# Editing an antibody Fv against a bacterial ChrR-like cupin domain-containing protein

The target, a ChrR-like cupin domain-containing protein (possibly one domain of it): MELRSDFQRREVVYTPDLPWGPSPSPGVERRMLDRVGDEVARATSIVRYDPGSRFSAHTHDLGEEFLVLDGVFSDEHGDYPAGTWMRSPHASQHQPLSREGCLIYVKVGHLLPRPVISS

The starting heavy and light chains, each numbered sequentially: VH: QITLKESGPTLVKPTQTLTLTCTVSGFPLRSADMHWIRQPPGKALEWLGVIDAGGIKDYNAAFMSRLTITKDNSKNQVVLTMNNMDPVDTATYYCARYGNSYSQLIYWGQGTLVTVSS VL: DIQMTQSPSSLSASVGDRVTITCKASQDIGAWLAWYQQKPGKAPKLLIYDATTRYTGVPDRFSGSGYGTDFTFTISSLQPEDIATYFCQQRRRYPFTFGQGTKLEIK

Predicted starting complex, target first:
């Protein structure tokens, strides 16, 4: 899938006009902002969790980054209220859930591979 | 190539416990949500439950008092256990997987018919 | 639980006919709907997911439409190999639930 995938172009999108679409996980909807790939992708989305919904644990090759816009986002490491920003490194895993529901901004597959840096 | 294969007894007596094993290949079980679904002869499909990639389970409330789903990631096996079988539980039992990434793909085993009778 | 009511329960049509099957959800399921084809003795085969998206390799004559609670599955020109039972399924929330099926036969 290719969506707004020329990263040398300026893109401006009013996200409330975008439709909500299903994700692989029941009760987790998304509005896609950009995407390169299918099973393995670099992607940016607005994501909405129905109350009590979970997203299956995934390995995030080249990382995951999110900002909680509304509600509370949780994983096995803690609870993250609105305003929380998190970046998870290459090959990290977690099992997201939201008991009350939430809205988040998510970017995946976007971190550069880094060489090992010796001090 | 992704494959799912159900195995176990085809005949079970009332009150006995059914144990079915779904053996998978072609994908890492640790990254997949695995479902059990059954279909009584001539009737609609019934969803039984799921064990997700991280091992979290959800069961259909109609069956949860006698249903257990477990998995062993190293053996690529998902196991359904259903206690106190009754003739109304006669059905074809399927294991199934849908997308392990961003695809909406759903893979089904061939199914195994389990008959519950004395 | 979200009930899926499918109609008709059976349908007889001629080769080349347009066939329409409907499915209604008891609650809003957005686009979280799939359509399956099932032939006797076989597992269900996915045709349409996310209400409107054709699964890879599915012929163009199969289509889906709808959003929310009311959904339609269409075969634009019936072929002999399309004889099967067709099911809708919601996946917005557990438990997943299925329509009762529509048995499609050739006149």
């Amino acid at each position: 899938m290719e969506l707004r995938s020329d990263f040398q172009r300026r893109e401006v999108v009013y996200t409330p006009d975008l439709p909500w679409g299903p994700s692989p996980s029941p009760g987790v909807e998304r509005r896609m902002l950009d995407r390169v790939g299918d099973e393995v992708a670099r992607a940016t989305s607005i994501v909405r969790y129905d109350p009590g919904s979970r997203f299956s644990a995934h390995t995030h090759d080249l990382g995951e980054e999110f900002l909680v816009l509304d509600g509370v986002f949780s994983d096995e490491h803690g609870d993250y209220p609105a305003g929380t920003w998190m970046r998870s490194p290459h090959a990290s895993q977690h099992q997201p859930l939201s008991r009350e529901g939430c809205l988040i901004y998510v970017k995946v597959g976007h971190l550069l591979p880094r060489p090992v840096i010796s001090s | 190539q992704i494959t799912l294969k159900e195995s176990g007894p085809t005949l079970v007596k009332p009150t006995q416990t059914l144990t079915l094993t779904c053996t998978v290949s072609g994908f890492p079980l640790r990254s997949a949500d695995m479902h059990w679904i059954r279909q009584p002869p001539g009737k609609a499909l019934e969803w039984l439950g799921v064990i997700d990639a991280g091992g979290i389970k959800d069961y259909n409330a109609a069956f949860m008092s006698r249903l257990t789903i477990t998995k062993d990631n190293s053996k690529n096996q998902v196991v359904l256990t259903m206690n106190n079988m009754d003739p109304v539980d006669t059905a074809t039992y399927y294991c199934a997987r849908y997308g392990n990434s961003y695809s909406q793909l759903i893979y089904w085993g061939q199914g195994t018919l389990v008959t519950v009778s004395s | 639980d979200i009930q899926m009511t499918q109609s008709p329960s059976s349908l007889s049509a001629s080769v080349g006919d347009r066939v329409t099957i409907t499915c209604k959800a008891s609650q809003d399921i957005g686009a979280w709907l799939a359509w399956y084809q099932q032939k006797p003795g076989k597992a269900p085969k996915l045709l349409i997911y996310d209400a409107t998206t054709r699964y890879t390799g599915v012929p163009d004559r199969f289509s889906g439409s709808g959003y929310g609670t009311d959904f339609t599955f269409t075969i634009s020109s019936l072929q002999p190999e399309d004889i099967a039972t067709y099911f809708c399924q919601q996946r917005r929330r557990y438990p997943f639930t299925f329509g009762q099926g529509t048995k499609l036969e050739i006149k």

All structures and changes in binding described here were predicted, not measured.

## Variant 1: light W32I

Light W32I was predicted to reduce binding sharply relative to the parent sequence, here the starting design. In CDR-L1, the tryptophan had lain against target P22, S23 and the stretch from S25 to E29. With isoleucine, no reliable placement of the antibody emerged. A smaller, branched side chain probably could not replace the broad ring, and the edit was dropped.

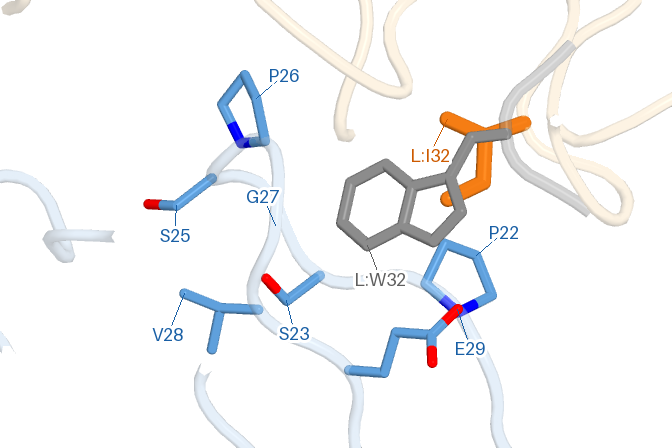
Light W32I, with the old side chain gray, the new one orange, and target P22, S23 and S25 through E29 blue. Throughout, dashed lines are the polar contacts of just the one model drawn; some don't hold up in repeat predictions, and the text doesn't count them.

## Variant 2: heavy Y98W + light W32F

With heavy Y98W + light W32F in place, binding was expected to improve. In CDR-H3, heavy Y98 had grazed target P24 and P26, and the tryptophan grazed only P24. Light F32 retained packing against target P22, G27 and E29 while giving up the rest of the old footprint.

The smaller ring may have fitted this loop more comfortably, but the variant alone could not assign credit to either edit. Both entered the parent sequence.

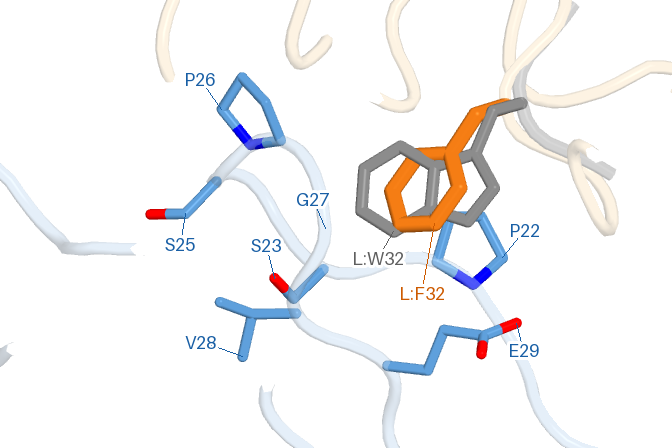
Light W32F beside target P22, S23 and S25 through E29.

## Variant 3: heavy D52E

With heavy D52E, computed binding came out stronger than for the parent sequence. This CDR-H2 aspartate had paired with target R54 in the starting design, but in the parent sequence it rested against target S56. Glutamate formed a salt bridge with R54, its extra methylene plausibly bringing the negative charge within easier reach of the arginine. The edit was carried forward.

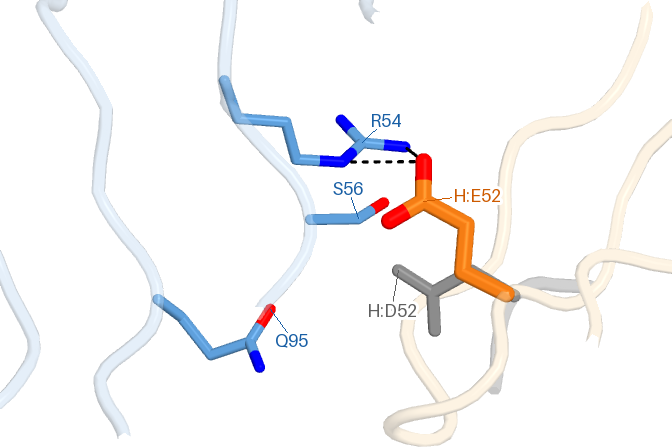
Heavy D52E with target R54, S56 and Q95.

## Variant 4: light R91Y + light F96Q

Light R91Y + light F96Q impaired predicted binding. In CDR-L3, light R91 had hydrogen-bonded to the backbone of target S23 and P24, while light F96 lay against target P26. The tyrosine only brushed target P22 and P26, and the glutamine found no lasting partner.

The antibody also shifted. Heavy D33 gained a hydrogen bond to target S56, heavy E52 packing against target R54, and heavy R97 a salt bridge with target E39. Light R92 escaped the like charge of target R48, while heavy S103 lost its packing against target P24. The gains apparently did not repay the loosened hold on the proline-rich loop, though neither edit could be blamed individually. Both were discarded.

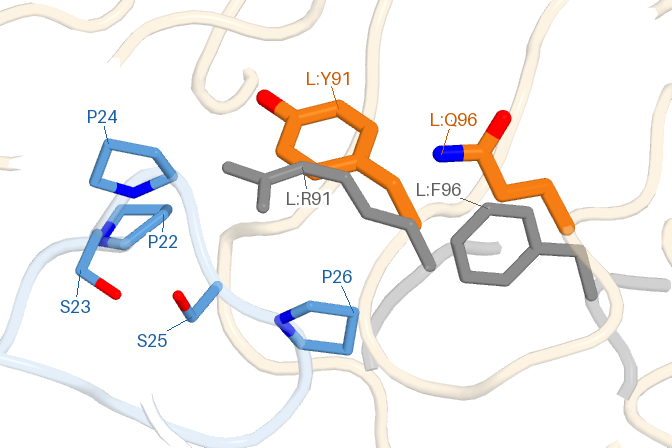
Light R91Y + light F96Q alongside target P22 through P26.

## Variant 5: heavy P28S

Modelled target engagement with heavy P28S was comparable to that of the parent sequence. Neither proline nor serine at this CDR-H1 position made a persistent contact with the target, which probably explained why exchanging a rigid residue for a flexible one mattered little. The proline stayed.

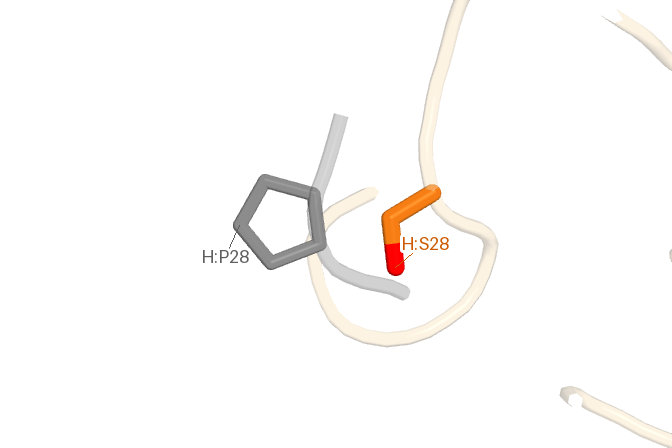
Heavy P28S, with no target residue near enough to be drawn.

## Variant 6: light F32V

The predicted effect of light F32V was a large reduction in binding. Phenylalanine had covered target P22, G27 and E29, whereas valine reached only P22. Light A31 also lost its packing against target P22, and light R91 its hydrogen bond to the target P24 backbone, although light R92 gained packing against target E29.

Valine seemed too short to span this surface and keep the neighbouring contacts seated. The parent sequence kept phenylalanine.

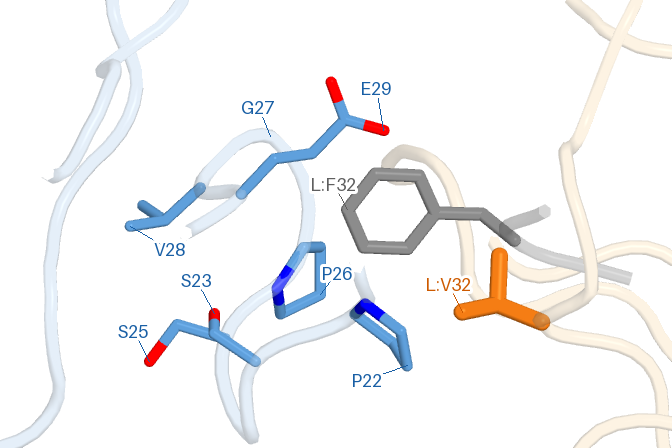
Light F32V with target P22, S23 and S25 through E29.

## Variant 7: heavy N100D

Making heavy N100D was expected to leave binding essentially untouched. The CDR-H3 asparagine had only skimmed target P24 and E39, and aspartate skimmed E39 alone. An acid near a glutamate can be repelled, but this contact was perhaps too marginal for charge to matter. The edit was not adopted.

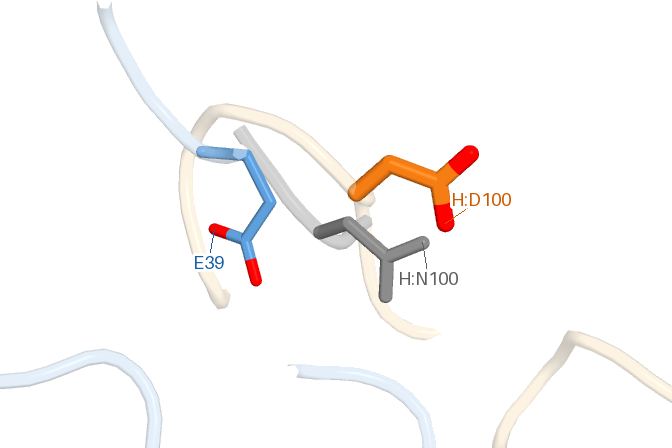
Heavy N100D near target E39.

## Variant 8: heavy W98Q

With heavy W98Q, computed binding came out about equal to that of the parent sequence. Glutamine replaced the tryptophan's glancing contact with target P24 with a hydrogen bond to that residue's backbone. Heavy D33 also gained a hydrogen bond to target S56, and heavy E52 packed against target R54.

The added contacts brought no clear benefit, possibly because polar groups must give up bonds to water to form them. Tryptophan stayed, although its large ring appeared dispensable.

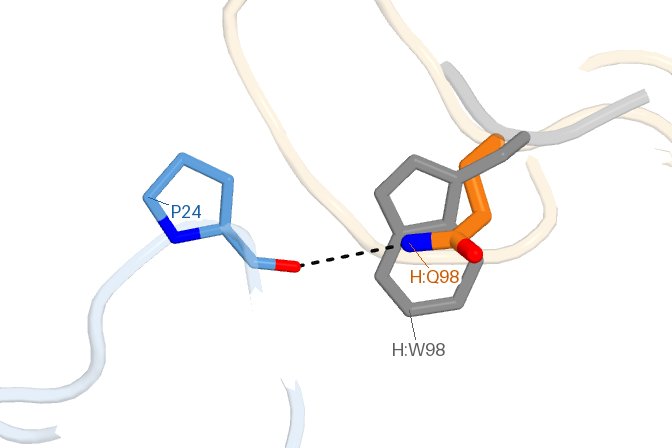
Heavy W98Q next to target P24.

## Variant 9: heavy G99N + heavy S103G

Heavy G99N + heavy S103G made no appreciable difference to predicted binding. In CDR-H3, position 99 had no consistent target contact before or after, while removing the serine side chain at 103 reduced packing against target P24 to a faint touch. Heavy W98 gained packing against target P26, and heavy I56 lost it against target Q95. These small changes may have offset one another, and neither edit was retained.

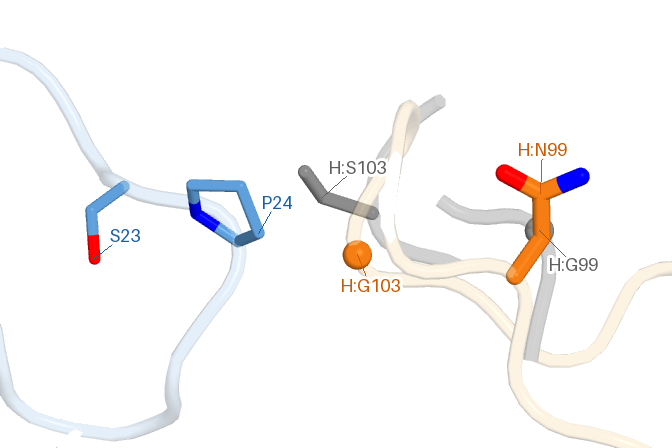
Heavy G99N + heavy S103G with target S23 and P24.

## Variant 10: light F32W

Modelled target engagement with light F32W fell far below that of the parent sequence. The restored tryptophan kept the contacts with target P22, G27 and E29 and added P26 and V28, and heavy D33 gained a hydrogen bond to target S56. However, target P24 lost both its packing with heavy S103 and its backbone hydrogen bond from light R91.

The larger ring may have covered more surface at the expense of the loop's fit elsewhere. Because this reversal isolated light position 32, it suggested that phenylalanine had driven the gain in variant 2, although heavy E52 was now present too. Phenylalanine was retained.

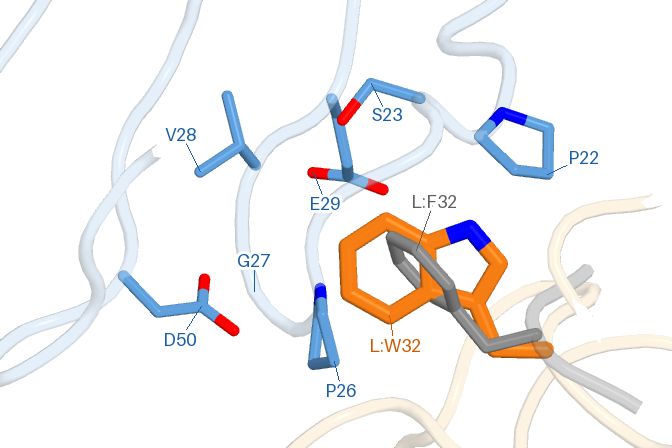
Light F32W among target P22, S23, P26 through E29, and D50.

## Variant 11: light F32R

Light F32R was predicted to reduce binding severely. Where phenylalanine had sat against target P22, G27 and E29, arginine yielded no trustworthy arrangement of the complex, so its contacts could not be read. Despite the nearby negative charge of target E29, a flexible, positive side chain seemed a poor substitute for a flat, nonpolar ring. The edit was rejected.

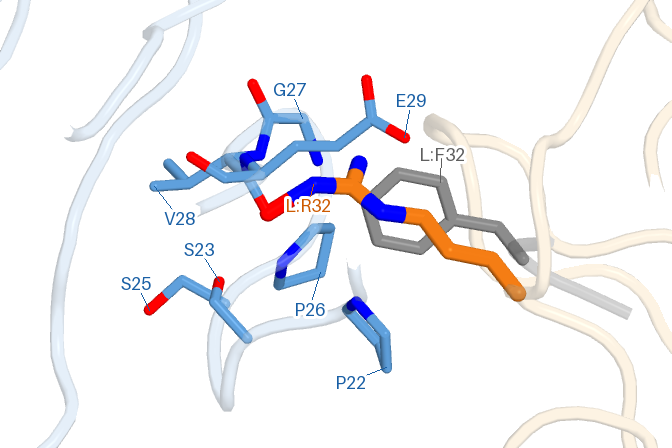
Light F32R with target P22, S23 and S25 through E29.

## Variant 12: heavy S101R + heavy S103W

With heavy S101R + heavy S103W in place, binding was expected to be compromised. In CDR-H3, heavy S101 had both hydrogen-bonded to and packed against target E39, but arginine held no stable contact despite its complementary charge. At heavy position 103, tryptophan extended the serine's packing from target P24 to S23 and E39 as well.

Losing a short, well-placed hydrogen bond may have outweighed the extra packing, or the bulky ring may itself have been costly. The edits were not tested separately, and neither was kept.

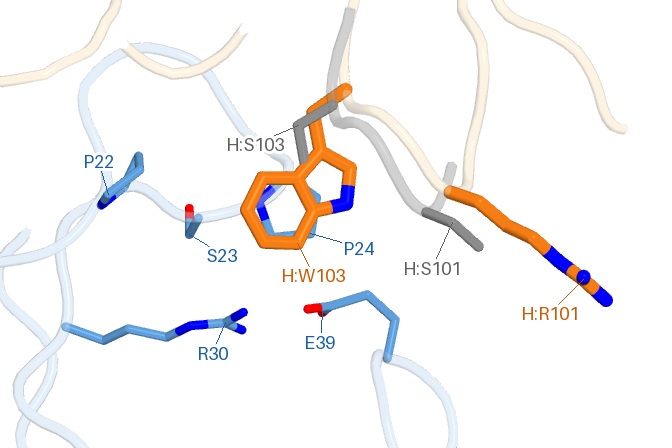
Heavy S101R + heavy S103W with target P22, S23, P24, R30 and E39.

## Variant 13: heavy E52Q

With heavy E52Q, computed binding came out weaker than for the parent sequence. The salt bridge with target R54 gave way to a hydrogen bond with target Q95. Glutamine has about the reach of glutamate without its charge, while the earlier aspartate had the charge with less reach. Together, the comparisons suggested that this position benefited from both properties, and glutamate stayed.

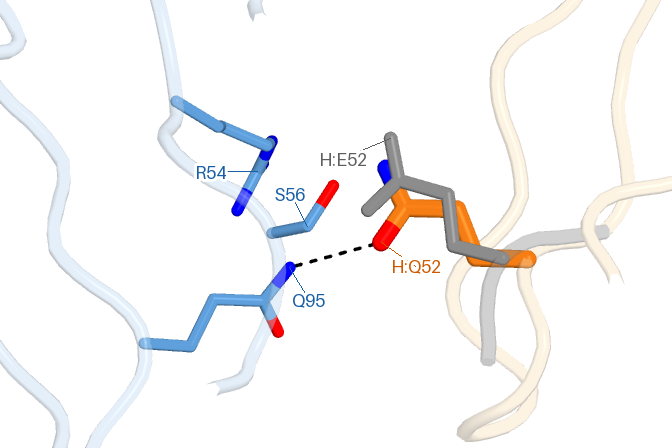
Heavy E52Q beside target R54, S56 and Q95.

## Variant 14: light D50L + light Y94V

Light D50L + light Y94V greatly impaired predicted binding. Light D50 in CDR-L2 had rested against target P22, and light Y94 in CDR-L3 against target P26. The variant gave no dependable bound structure, leaving no new contacts to explain the result. Aromatic rings often pack well against proline, so losing the tyrosine was one plausible cause, but replacing the aspartate with nonpolar leucine could also have contributed. Both edits were dropped.

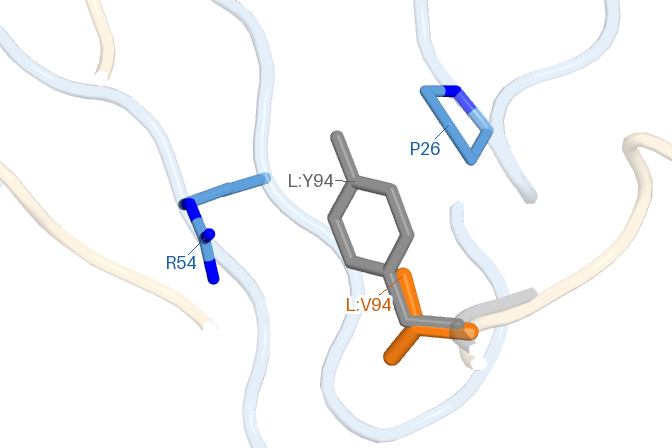
Light Y94V, laid onto the pose of the parent sequence, with target P26 and R54.

## The final design

The best design combined heavy D52E + heavy Y98W + light W32F. Its predicted binding was far better than that of the starting design, and its interface was modelled with confidence.

Final sequences: VH: QITLKESGPTLVKPTQTLTLTCTVSGFPLRSADMHWIRQPPGKALEWLGVIEAGGIKDYNAAFMSRLTITKDNSKNQVVLTMNNMDPVDTATYYCARWGNSYSQLIYWGQGTLVTVSS VL: DIQMTQSPSSLSASVGDRVTITCKASQDIGAFLAWYQQKPGKAPKLLIYDATTRYTGVPDRFSGSGYGTDFTFTISSLQPEDIATYFCQQRRRYPFTFGQGTKLEIK

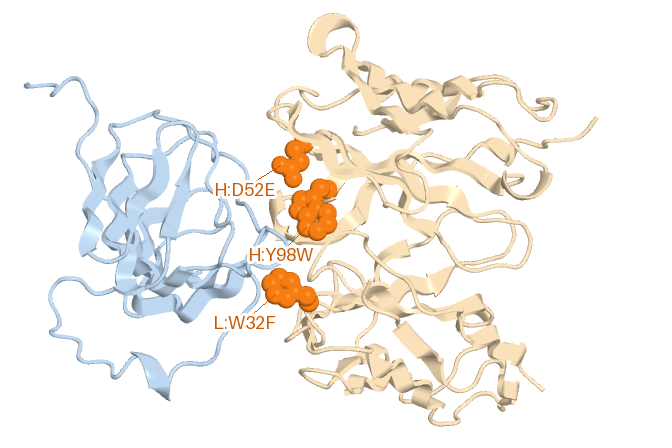
The whole final complex, with the target pale blue, the antibody pale orange and the side chains that differ from the start as orange spheres.

## What this target wanted from a binder

The predictions favored a close fit around target P22 through E29, supplied mainly by the light chain. Light position 32 preferred a medium-sized aromatic ring: valine, arginine and tryptophan all fared far worse than phenylalanine, and isoleucine far worse than tryptophan. Around it, light A31 and D50 met target P22, the rings of light Y94 and F96 met target P26, and light R91 bonded to the loop's backbone. Light R92, never edited, bonded to the target G27 backbone and formed salt bridges with target E29 and D50.

On the heavy chain, the predictions favored a long acidic side chain at 52, joining heavy D58 in pairing with target R54. They also supported keeping the small heavy S101 against target E39, though that evidence came from a paired edit. Heavy positions 28, 98, 99 and 100 tolerated the substitutions tried.

The changes to avoid were shrinking, enlarging or charging light F32, neutralizing heavy E52, adding bulk at heavy 101 and 103 together, and the paired replacements tried at light R91 and F96 or light D50 and Y94. A broader footprint alone did not ensure stronger predicted binding.